# Side-chain replacements in a minibinder against an Amycolatopsis lipase

The target is a lipase from Amycolatopsis.

Target sequence: MRLRIAATCLAALATLLGAAPSAAEPAGREPIVFVHGLFGSPANFDTMSLRFRLSGYPASELVAFSYNSTGSLTTAANQLATTIQQTLAATGARKVDLVTHSLGGLPSRWCVKFLGGTATVDDWISLGGPNQGGAPGTCPAPGTTACDQATQGSAFLAQLNGGDPTPAPVAHTTFASPCDTVVDEDWTTLDGATHVDVGCVSHFDLVSDRGVFTGVRQAVTG

Starting binder sequence: MEILYITSLLDLLKMTNDQLADAVKHVKANPNGKVFEVGNVHINRDNPKVLRELLEELAEDRRRQ

The predicted pose of the binder on its target:
């Protein structure tokens, strides 16, 4: 019978009277919660979810979050925090990874920074996310709470980006394209994050591009 | 013969190896097709390039098993 690589789990089991050793899980694999952008839906991640399935992720570890993308991003973040807890309970995992597209990065950062995500999130991944905010007048849903919050100079972004914008121990990685005509690459960067230029990929193709998937998989399994 | 409808991308995993081989052959011959029926498999997709990539990736995965 092979001993699996999980010395920490085996060490914990060594302190239990009469307990059978549990099968050790490989370190480094967490359930993934996907967070769509403005006007998006869970279906935006169907391609990436299939690719993760082919990489060995069970369906139960791939959760696509759904939220009102034109409403309050703090309301979305509270709903995401609930989804994270439900994912942890359903899978038995200790942490999740967050893979986010566009606007979806902002409520996910609120979760990490303010809603206990430093304890429950291992990796935070942003695909073309306006982390510094979009320039005034550029948000596609003008007059919405989401756009007001995601625009440069908002109180929402001041809170997200103030102090430590990338609180440990969460690993923050931003992916961006110089060919993204919706979210300028300069808007995507964060102090303390690893930044990955994915080459020329359109904003909407970021979730289906093969090369982007390879980078995301490396970040969440590394 | 029961028709396999592909109504989400994860339904691609339900194809047999023979169905997959026929689907790959079809999309290579019809690279811009959005809707096709190959044998008893029925697929409707908006992105033919991504569909072809996923079918080829799935076929490669099954060859490794």
């Amino acid at each position: 019978m092979r001993l699996r690589i999980a010395a920490t789990c085996l060490a914990a089991l060594a302190t239990l009277l009469g307990a059978a050793p549990s099968a050790a899980e490989p370190a480094g694999r967490e359930p993934i919660v996907f967070v769509h952008g403005l006007f998006g839906s869970p279906a935006n991640f169907d391609t990436m979810s299939l690719r993760f399935r082919l990489s060995g992720y069970p369906a139960s570890e791939l959760v696509a979050f759904s939220y009102n993308s034109t409403g309050s991003l703090t309301t979305a973040a509270n709903q995401l925090a609930t989804t994270i807890q439900q994912t942890l309970a359903a899978t038995g995992a200790r942490k999740v990874d967050l893979v986010t597209h566009s606007l979806g990065g902002l409520p996910s950062r609120w979760c990490v920074k303010f809603l206990g995500g430093t304890a429950t999130v291992d990796d935070w991944i942003s695909l073309g996310g306006p982390n510094q905010g979009g320039a005034p007048g550029t948000c596609p849903a003008p007059g919405t709470t989401a756009c007001d919050q995601a625009t440069q100079g908002s109180a929402f972004l001041a809170q997200l980006n103030g102090g430590d914008p990338t609180p440990a121990p969460v690993a923050h990685t931003t992916f961006a394209s110089p060919c993204d005509t919706v979210v300028d690459e300069d808007w995507t960067t964060l102090d303390g994050a690893t930044h990955v230029d994915v080459g020329c990929v359109s904003h909407f193709d970021l979730v289906s591009d093969r090369g982007v998937f390879t980078g995301v998989r490396q970040a969440v399994t590394g | 013969m029961e028709i396999l409808y592909i109504t989400s991308l994860l339904d691609l995993l339900k194809m047999t190896n023979d169905q997959l081989a026929d689907a790959v052959k079809h999309v290579k011959a019809n690279p811009n097709g959005k809707v096709f029926e190959v044998g008893n498999v029925h697929i409707n997709r908006d992105n033919p390039k991504v569909l072809r990539e996923l079918l080829e990736e799935l076929a490669e995965d099954r060859r490794r098993q």

All structures and outcomes here are computed predictions, not laboratory measurements.

1. The first replacement is D61Y, in the binder's third helix, where the aspartate only grazes target L54. Introducing it increases the binder's predicted affinity, and this variant becomes the template, the design on which further replacements are made. The tyrosine rests against target L54, probably because a broad aromatic ring covers a leucine better than a short, charged side chain can.

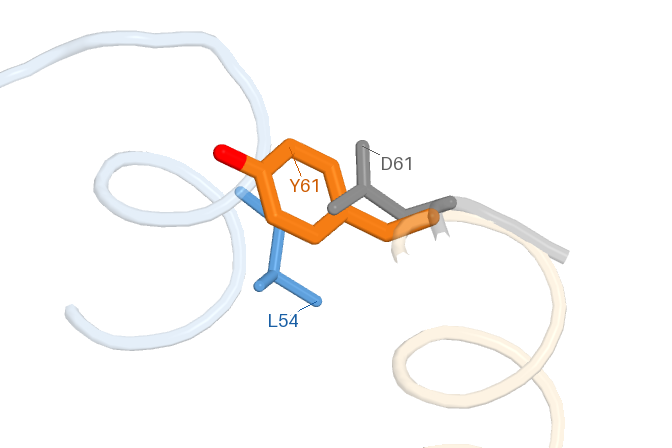
D61Y beside target L54, with the old side chain in gray, the new one in orange and the target residue in blue. Here and below, any dashes link polar atoms that lie close in one sampled model; the text counts only contacts that most of the models share.

2. E53G removes a third-helix glutamate that forms a salt bridge with target R51 and lies against target R210. Once it is introduced, the design is predicted to be a much weaker binder, so the template stays. The variant has no reliable pose from which to read contacts. Losing the charge pair is a plausible cause, and glycine may also loosen the helix.

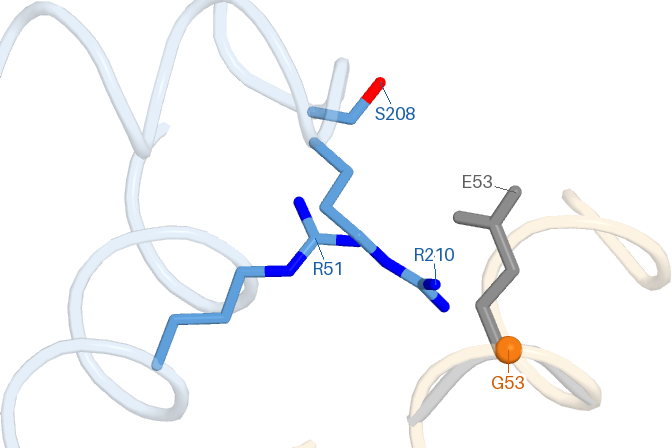
E53G with target R51, S208 and R210.

3. L13R puts an arginine in the first helix, in place of a leucine that touches target L50. Modelled binding moves downward, and the template keeps its leucine. The arginine still reaches L50, but it brings a positive charge close to target R53. Repulsion between the two likely makes it a poor fit for this spot.

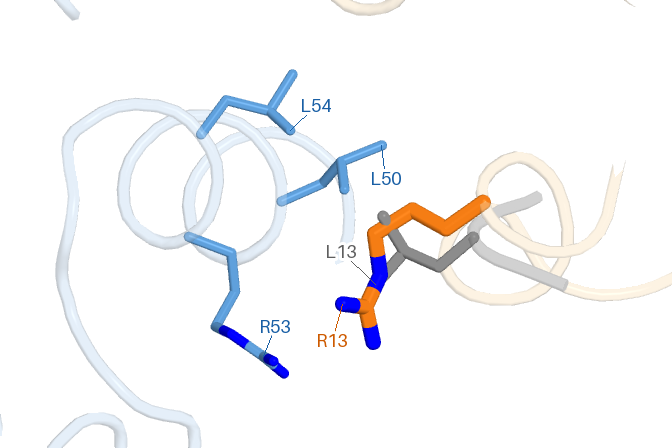
L13R with target L50, R53 and L54.

4. K28A shortens a second-helix lysine that has no lasting contact with the target. The replacement leaves predicted affinity about the same and is not kept at this step. The alanine makes no lasting contact either, which fits the outcome. Elsewhere, binder L10 settles against target L50, with no evident benefit.

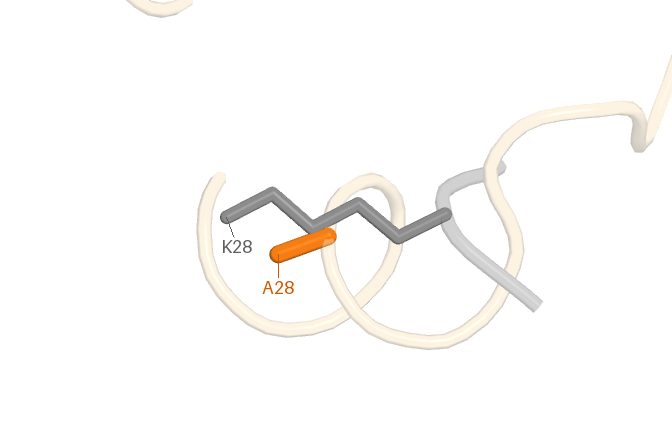
K28A, with no target residue near enough to be drawn.

5. V50Q exchanges a third-helix valine that sits against target T47 for a longer, polar glutamine. The design becomes a weaker binder in the prediction, and the valine stays. The glutamine keeps the contact with T47 and even adds a hydrogen bond to it. That bond may not repay the cost of taking a flexible amide out of water and holding it still.

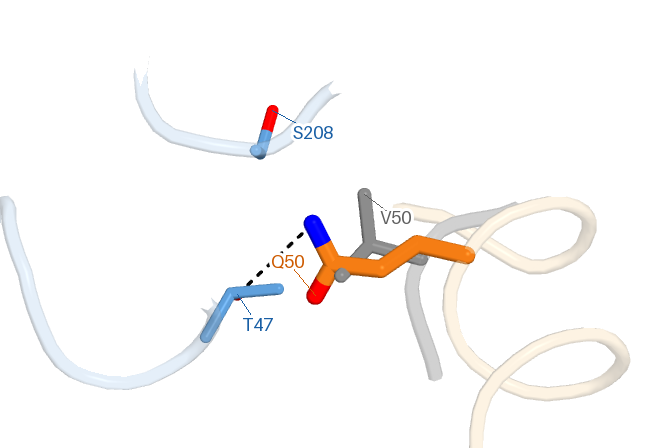
V50Q with target T47 and S208.

6. E53A replaces the binder glutamate that pairs with target R51 and leans on target R210. Computed binding falls sharply, so the template is unchanged. The alanine hardly reaches R51, and added contact between binder E57 and target R210 does not compensate. Alanine suits a helix well, so its failure alongside glycine points to the missing glutamate side chain and its salt bridge as the main loss.

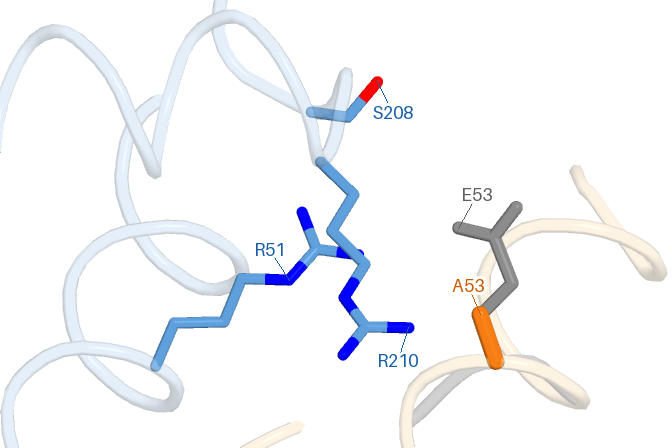
E53A with target R51, S208 and R210.

7. Y61P puts a proline where the binder's tyrosine covers target L54. Introducing it greatly decreases predicted affinity, and the tyrosine is retained. The proline has no stable contact with the target. Besides giving up the ring, it lacks the backbone hydrogen that a helix uses for bonding, so it may distort the end of the third helix.

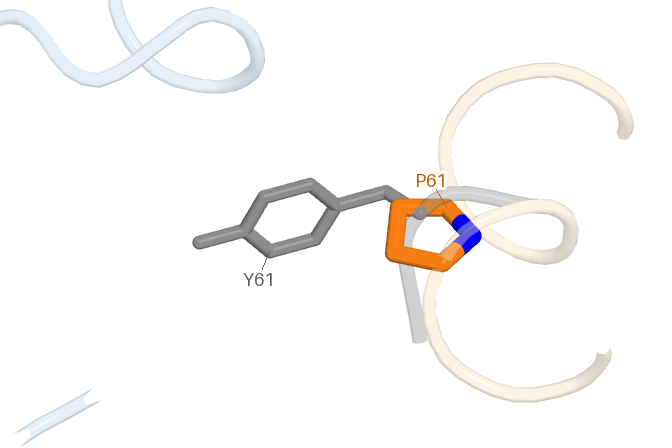
Y61P, with the old binder laid onto the new pose and no target residue near enough to be drawn.

8. L9R/E57H changes two helices at once. Binder L9 lies against target D46 and T47, while binder E57 forms salt bridges with target R51 and R210. With both replacements, the design is expected to bind far more weakly, and neither is kept. R9 touches target T47 and hydrogen bonds to it, and H57 meets target L54 but makes neither salt bridge. Binder S8 gains a hydrogen bond to target D46, and binder L10 a contact with target L50. The lost charge pairs and the bulky arginine are both plausible causes, and this step cannot separate them.

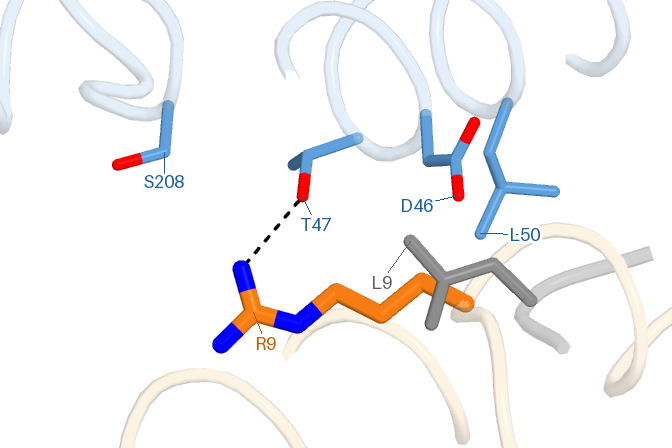
L9R with target D46, T47, L50 and S208.

9. Y61L swaps the binder tyrosine resting on target L54 for a leucine. Predicted binding moves downward relative to the template, which keeps Y61. The leucine touches the same target residue, so the contacts alone do not explain the drop. A flat ring may simply offer more useful surface here than a branched side chain.

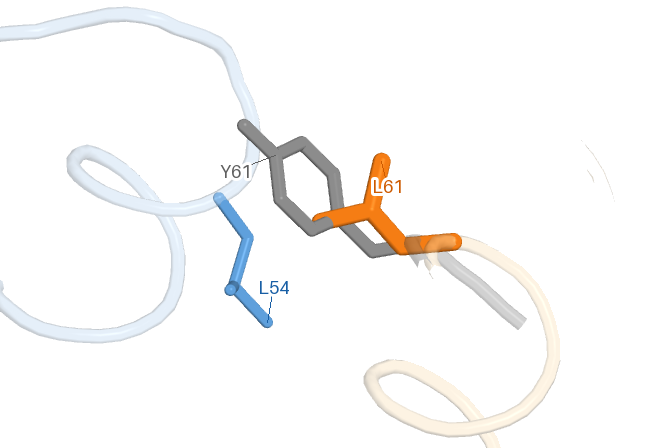
Y61L beside target L54.

10. F36H replaces a phenylalanine in the binder's second strand that makes no persistent contact with the target. The replacement raises predicted affinity, and the template now carries D61Y/F36H. The histidine makes no persistent contact either, so the contacts leave this gain unexplained. An indirect effect on the binder's own fold is possible.

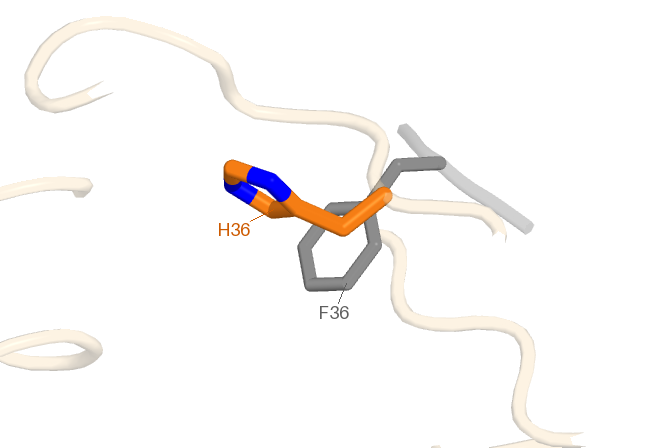
F36H, with no target residue near enough to be drawn.

11. L10I/L13H alters two first-helix leucines: L10, which brushes target L50 and R53, and L13, which sits against target L50. Once the pair is introduced, the modelled design becomes a much weaker binder, and both leucines stay. Neither new side chain holds a contact with the target. Uncovering target L50 probably matters, though the loss cannot be assigned to either replacement alone.

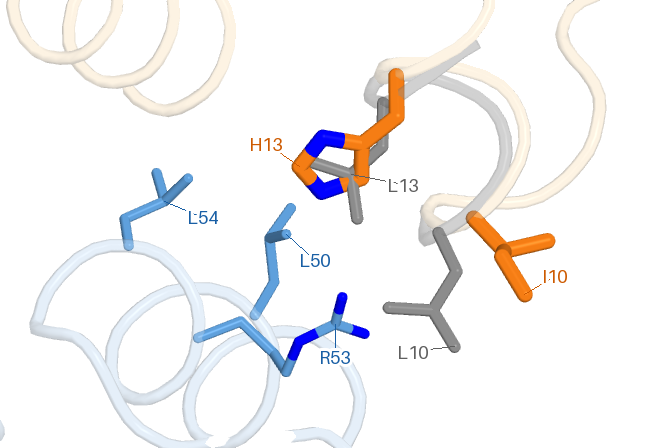
L10I/L13H with target L50, R53 and L54.

12. L9A/K28A trims the binder leucine that lies against target D46 and T47, along with the lysine that has no lasting target contact. Computed binding moves strongly upward, and both replacements join the template. A9 touches target D46, T47 and now L50, while A28 stays out of contact. Binder S8 gains a hydrogen bond to target D46, and binder L10 now meets target D46 and S49. Since K28A alone made little difference on an earlier template, L9A probably supplies the gain. The small side chain seems to let the start of the first helix sit closer to the target.

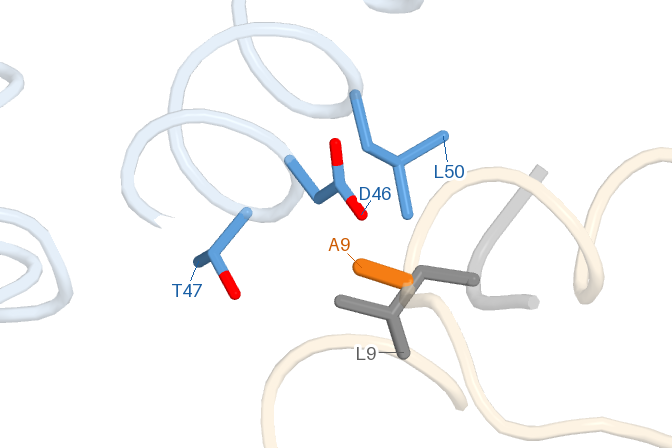
L9A with target D46, T47 and L50.

13. L54P replaces the binder's own L54, a third-helix residue nestled against target T47, L50 and R51. Introducing the proline greatly lowers predicted affinity, and the template stands. P54 only skims T47 and L50. Three other binder residues lose contacts: L12 with target L50, V50 with target S208, and R45 its hydrogen bond to target T47. Binder S8 gains packing against target D46 and binder E53 a salt bridge to target R210, but these do not make up the difference. Proline likely both removes a central hydrophobic contact and disturbs the helix.

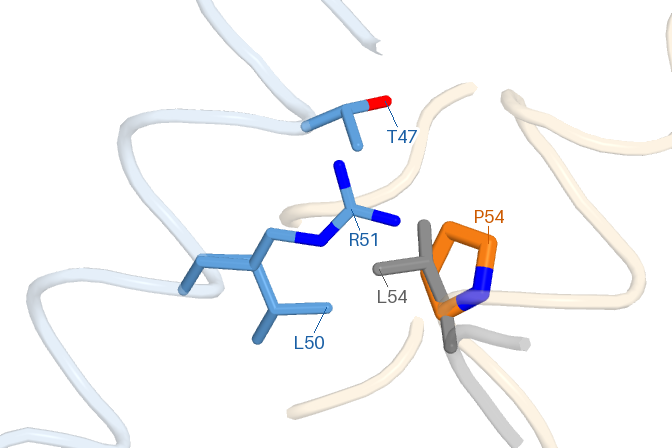
Binder replacement L54P with target T47, L50 and R51.

14. Y61F removes the hydroxyl from the binder ring that covers target L54. The design is predicted to bind about as tightly as before, so the template keeps tyrosine. The phenylalanine rests on the same leucine, while binder E53 gains a salt bridge to target R210 and binder L10 loses touch with target D46. Given the poorer results for aspartate, proline and leucine, the ring appears to matter and the hydroxyl to be dispensable.

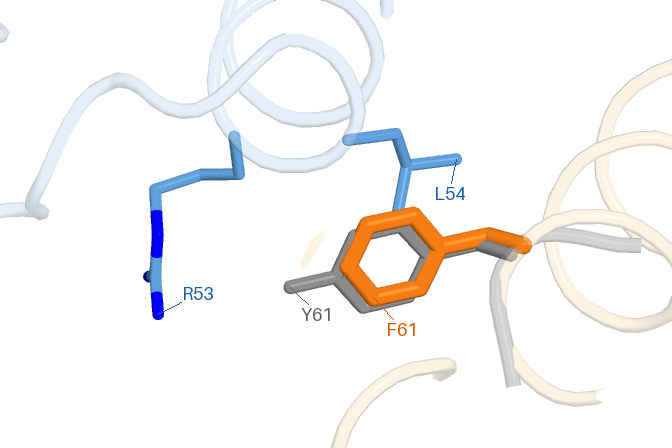
Y61F with target R53 and L54.

15. E57D shortens the binder glutamate that lies along target R51 and forms salt bridges with both R51 and R210. Modelled binding moves neither clearly up nor down, and E57 stays. The aspartate gives up the packing against R51 but preserves both salt bridges, suggesting that charge counts for more than length at this position.

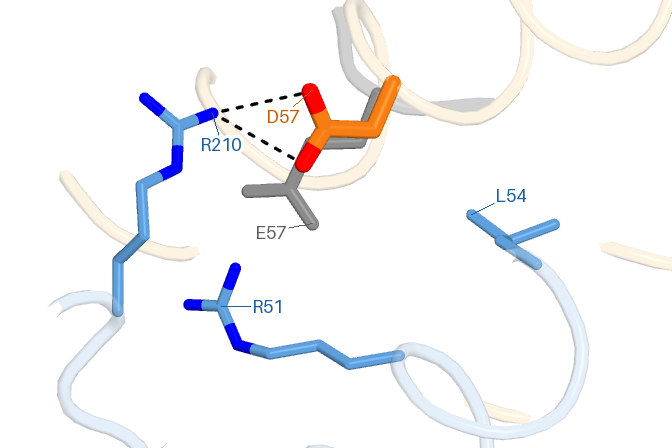
E57D with target R51, L54 and R210.

16. S8N/E57D combines the same shortening of the glutamate that bridges target R51 and R210 with a change to binder S8, a loop residue hydrogen bonded to target D46. The pair leaves predicted affinity essentially unchanged and is not adopted. D57 again holds both bridges, and N8 touches D46 without the hydrogen bond. Target D46 instead gains a backbone hydrogen bond from binder A9 and a salt bridge with binder R45, while A9 loses contact with target T47 and binder L10 with D46. These gains and losses may roughly cancel.

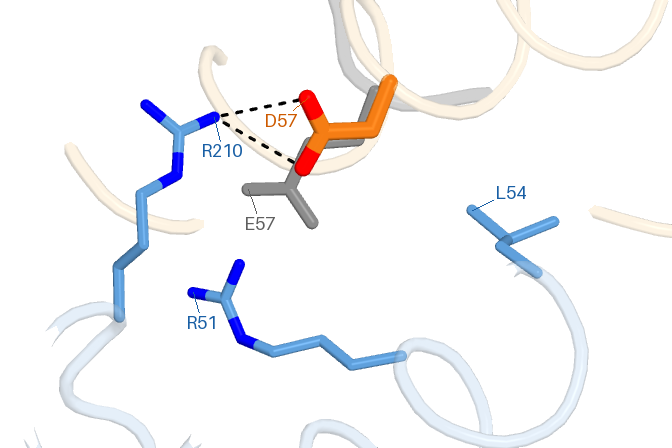
E57D with target R51, L54 and R210.

17. A9V/L10S enlarges the binder alanine that touches target D46, T47 and L50, and puts a serine in place of the leucine that touches target D46, S49 and L50. The result is a weaker binder in the prediction, and the template is kept. V9 retains the alanine's partners, but S10 has no stable contact. The hydrogen bonds from binder S8 to target D46 and from binder R45 to target T47 disappear, as does the contact of binder L12 with target L50. Valine may push the helix outward, serine may offer too little nonpolar surface, or both.

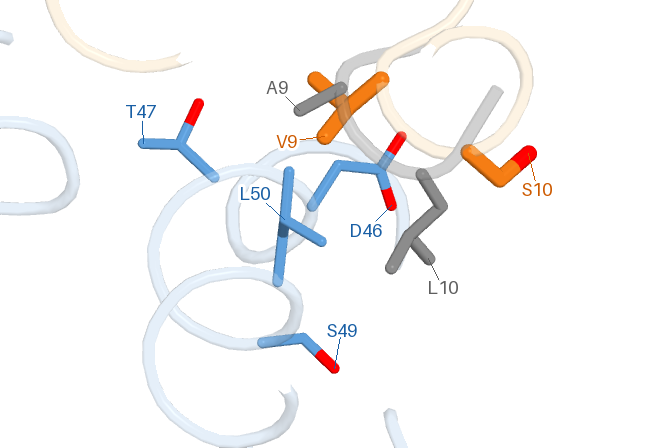
A9V/L10S with target D46, T47, S49 and L50.

The best design in the series is the template from step 12, which carries L9A/K28A/F36H/D61Y. It is predicted to bind far better than the starting design, and its interface is modelled with confidence.

Best binder sequence: MEILYITSALDLLKMTNDQLADAVKHVAANPNGKVHEVGNVHINRDNPKVLRELLEELAEYRRRQ

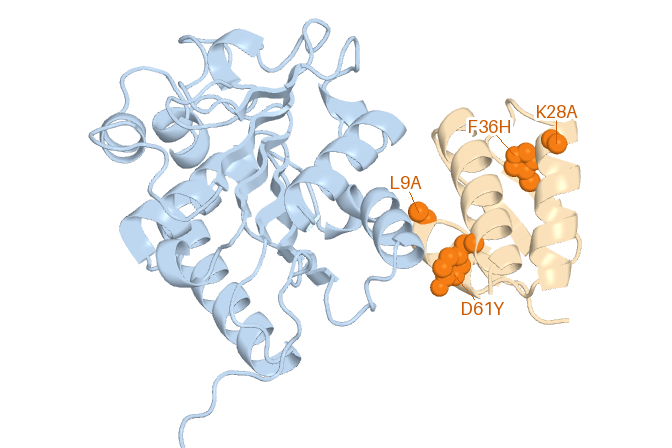
The whole final complex, with the target in pale blue, the binder in pale orange and the side chains that differ from the start as orange spheres.

Against this lipase, the predictions favor a binder that covers target L50 and L54 with nonpolar side chains and meets target R51 and R210 with acidic ones. On the binder's third helix, that means glutamate at 53, either glutamate or aspartate at 57, leucine at 54 and an aromatic ring at 61, where tyrosine and phenylalanine do about equally well. Valine is preferred to glutamine at binder position 50. On the first helix, the predictions favor a small alanine at 9 with leucines at 10 and 13 around target L50, although the evidence for 9 and 10 comes from paired replacements. Serine or asparagine at binder position 8 can meet target D46, and histidine at binder position 36 is favored for reasons the contacts do not show.

The changes to avoid, according to the predictions, are removing the acids that face the target's arginines, placing a positive charge near target R53, putting polar residues in place of the leucines over target L50, and introducing proline into the third helix.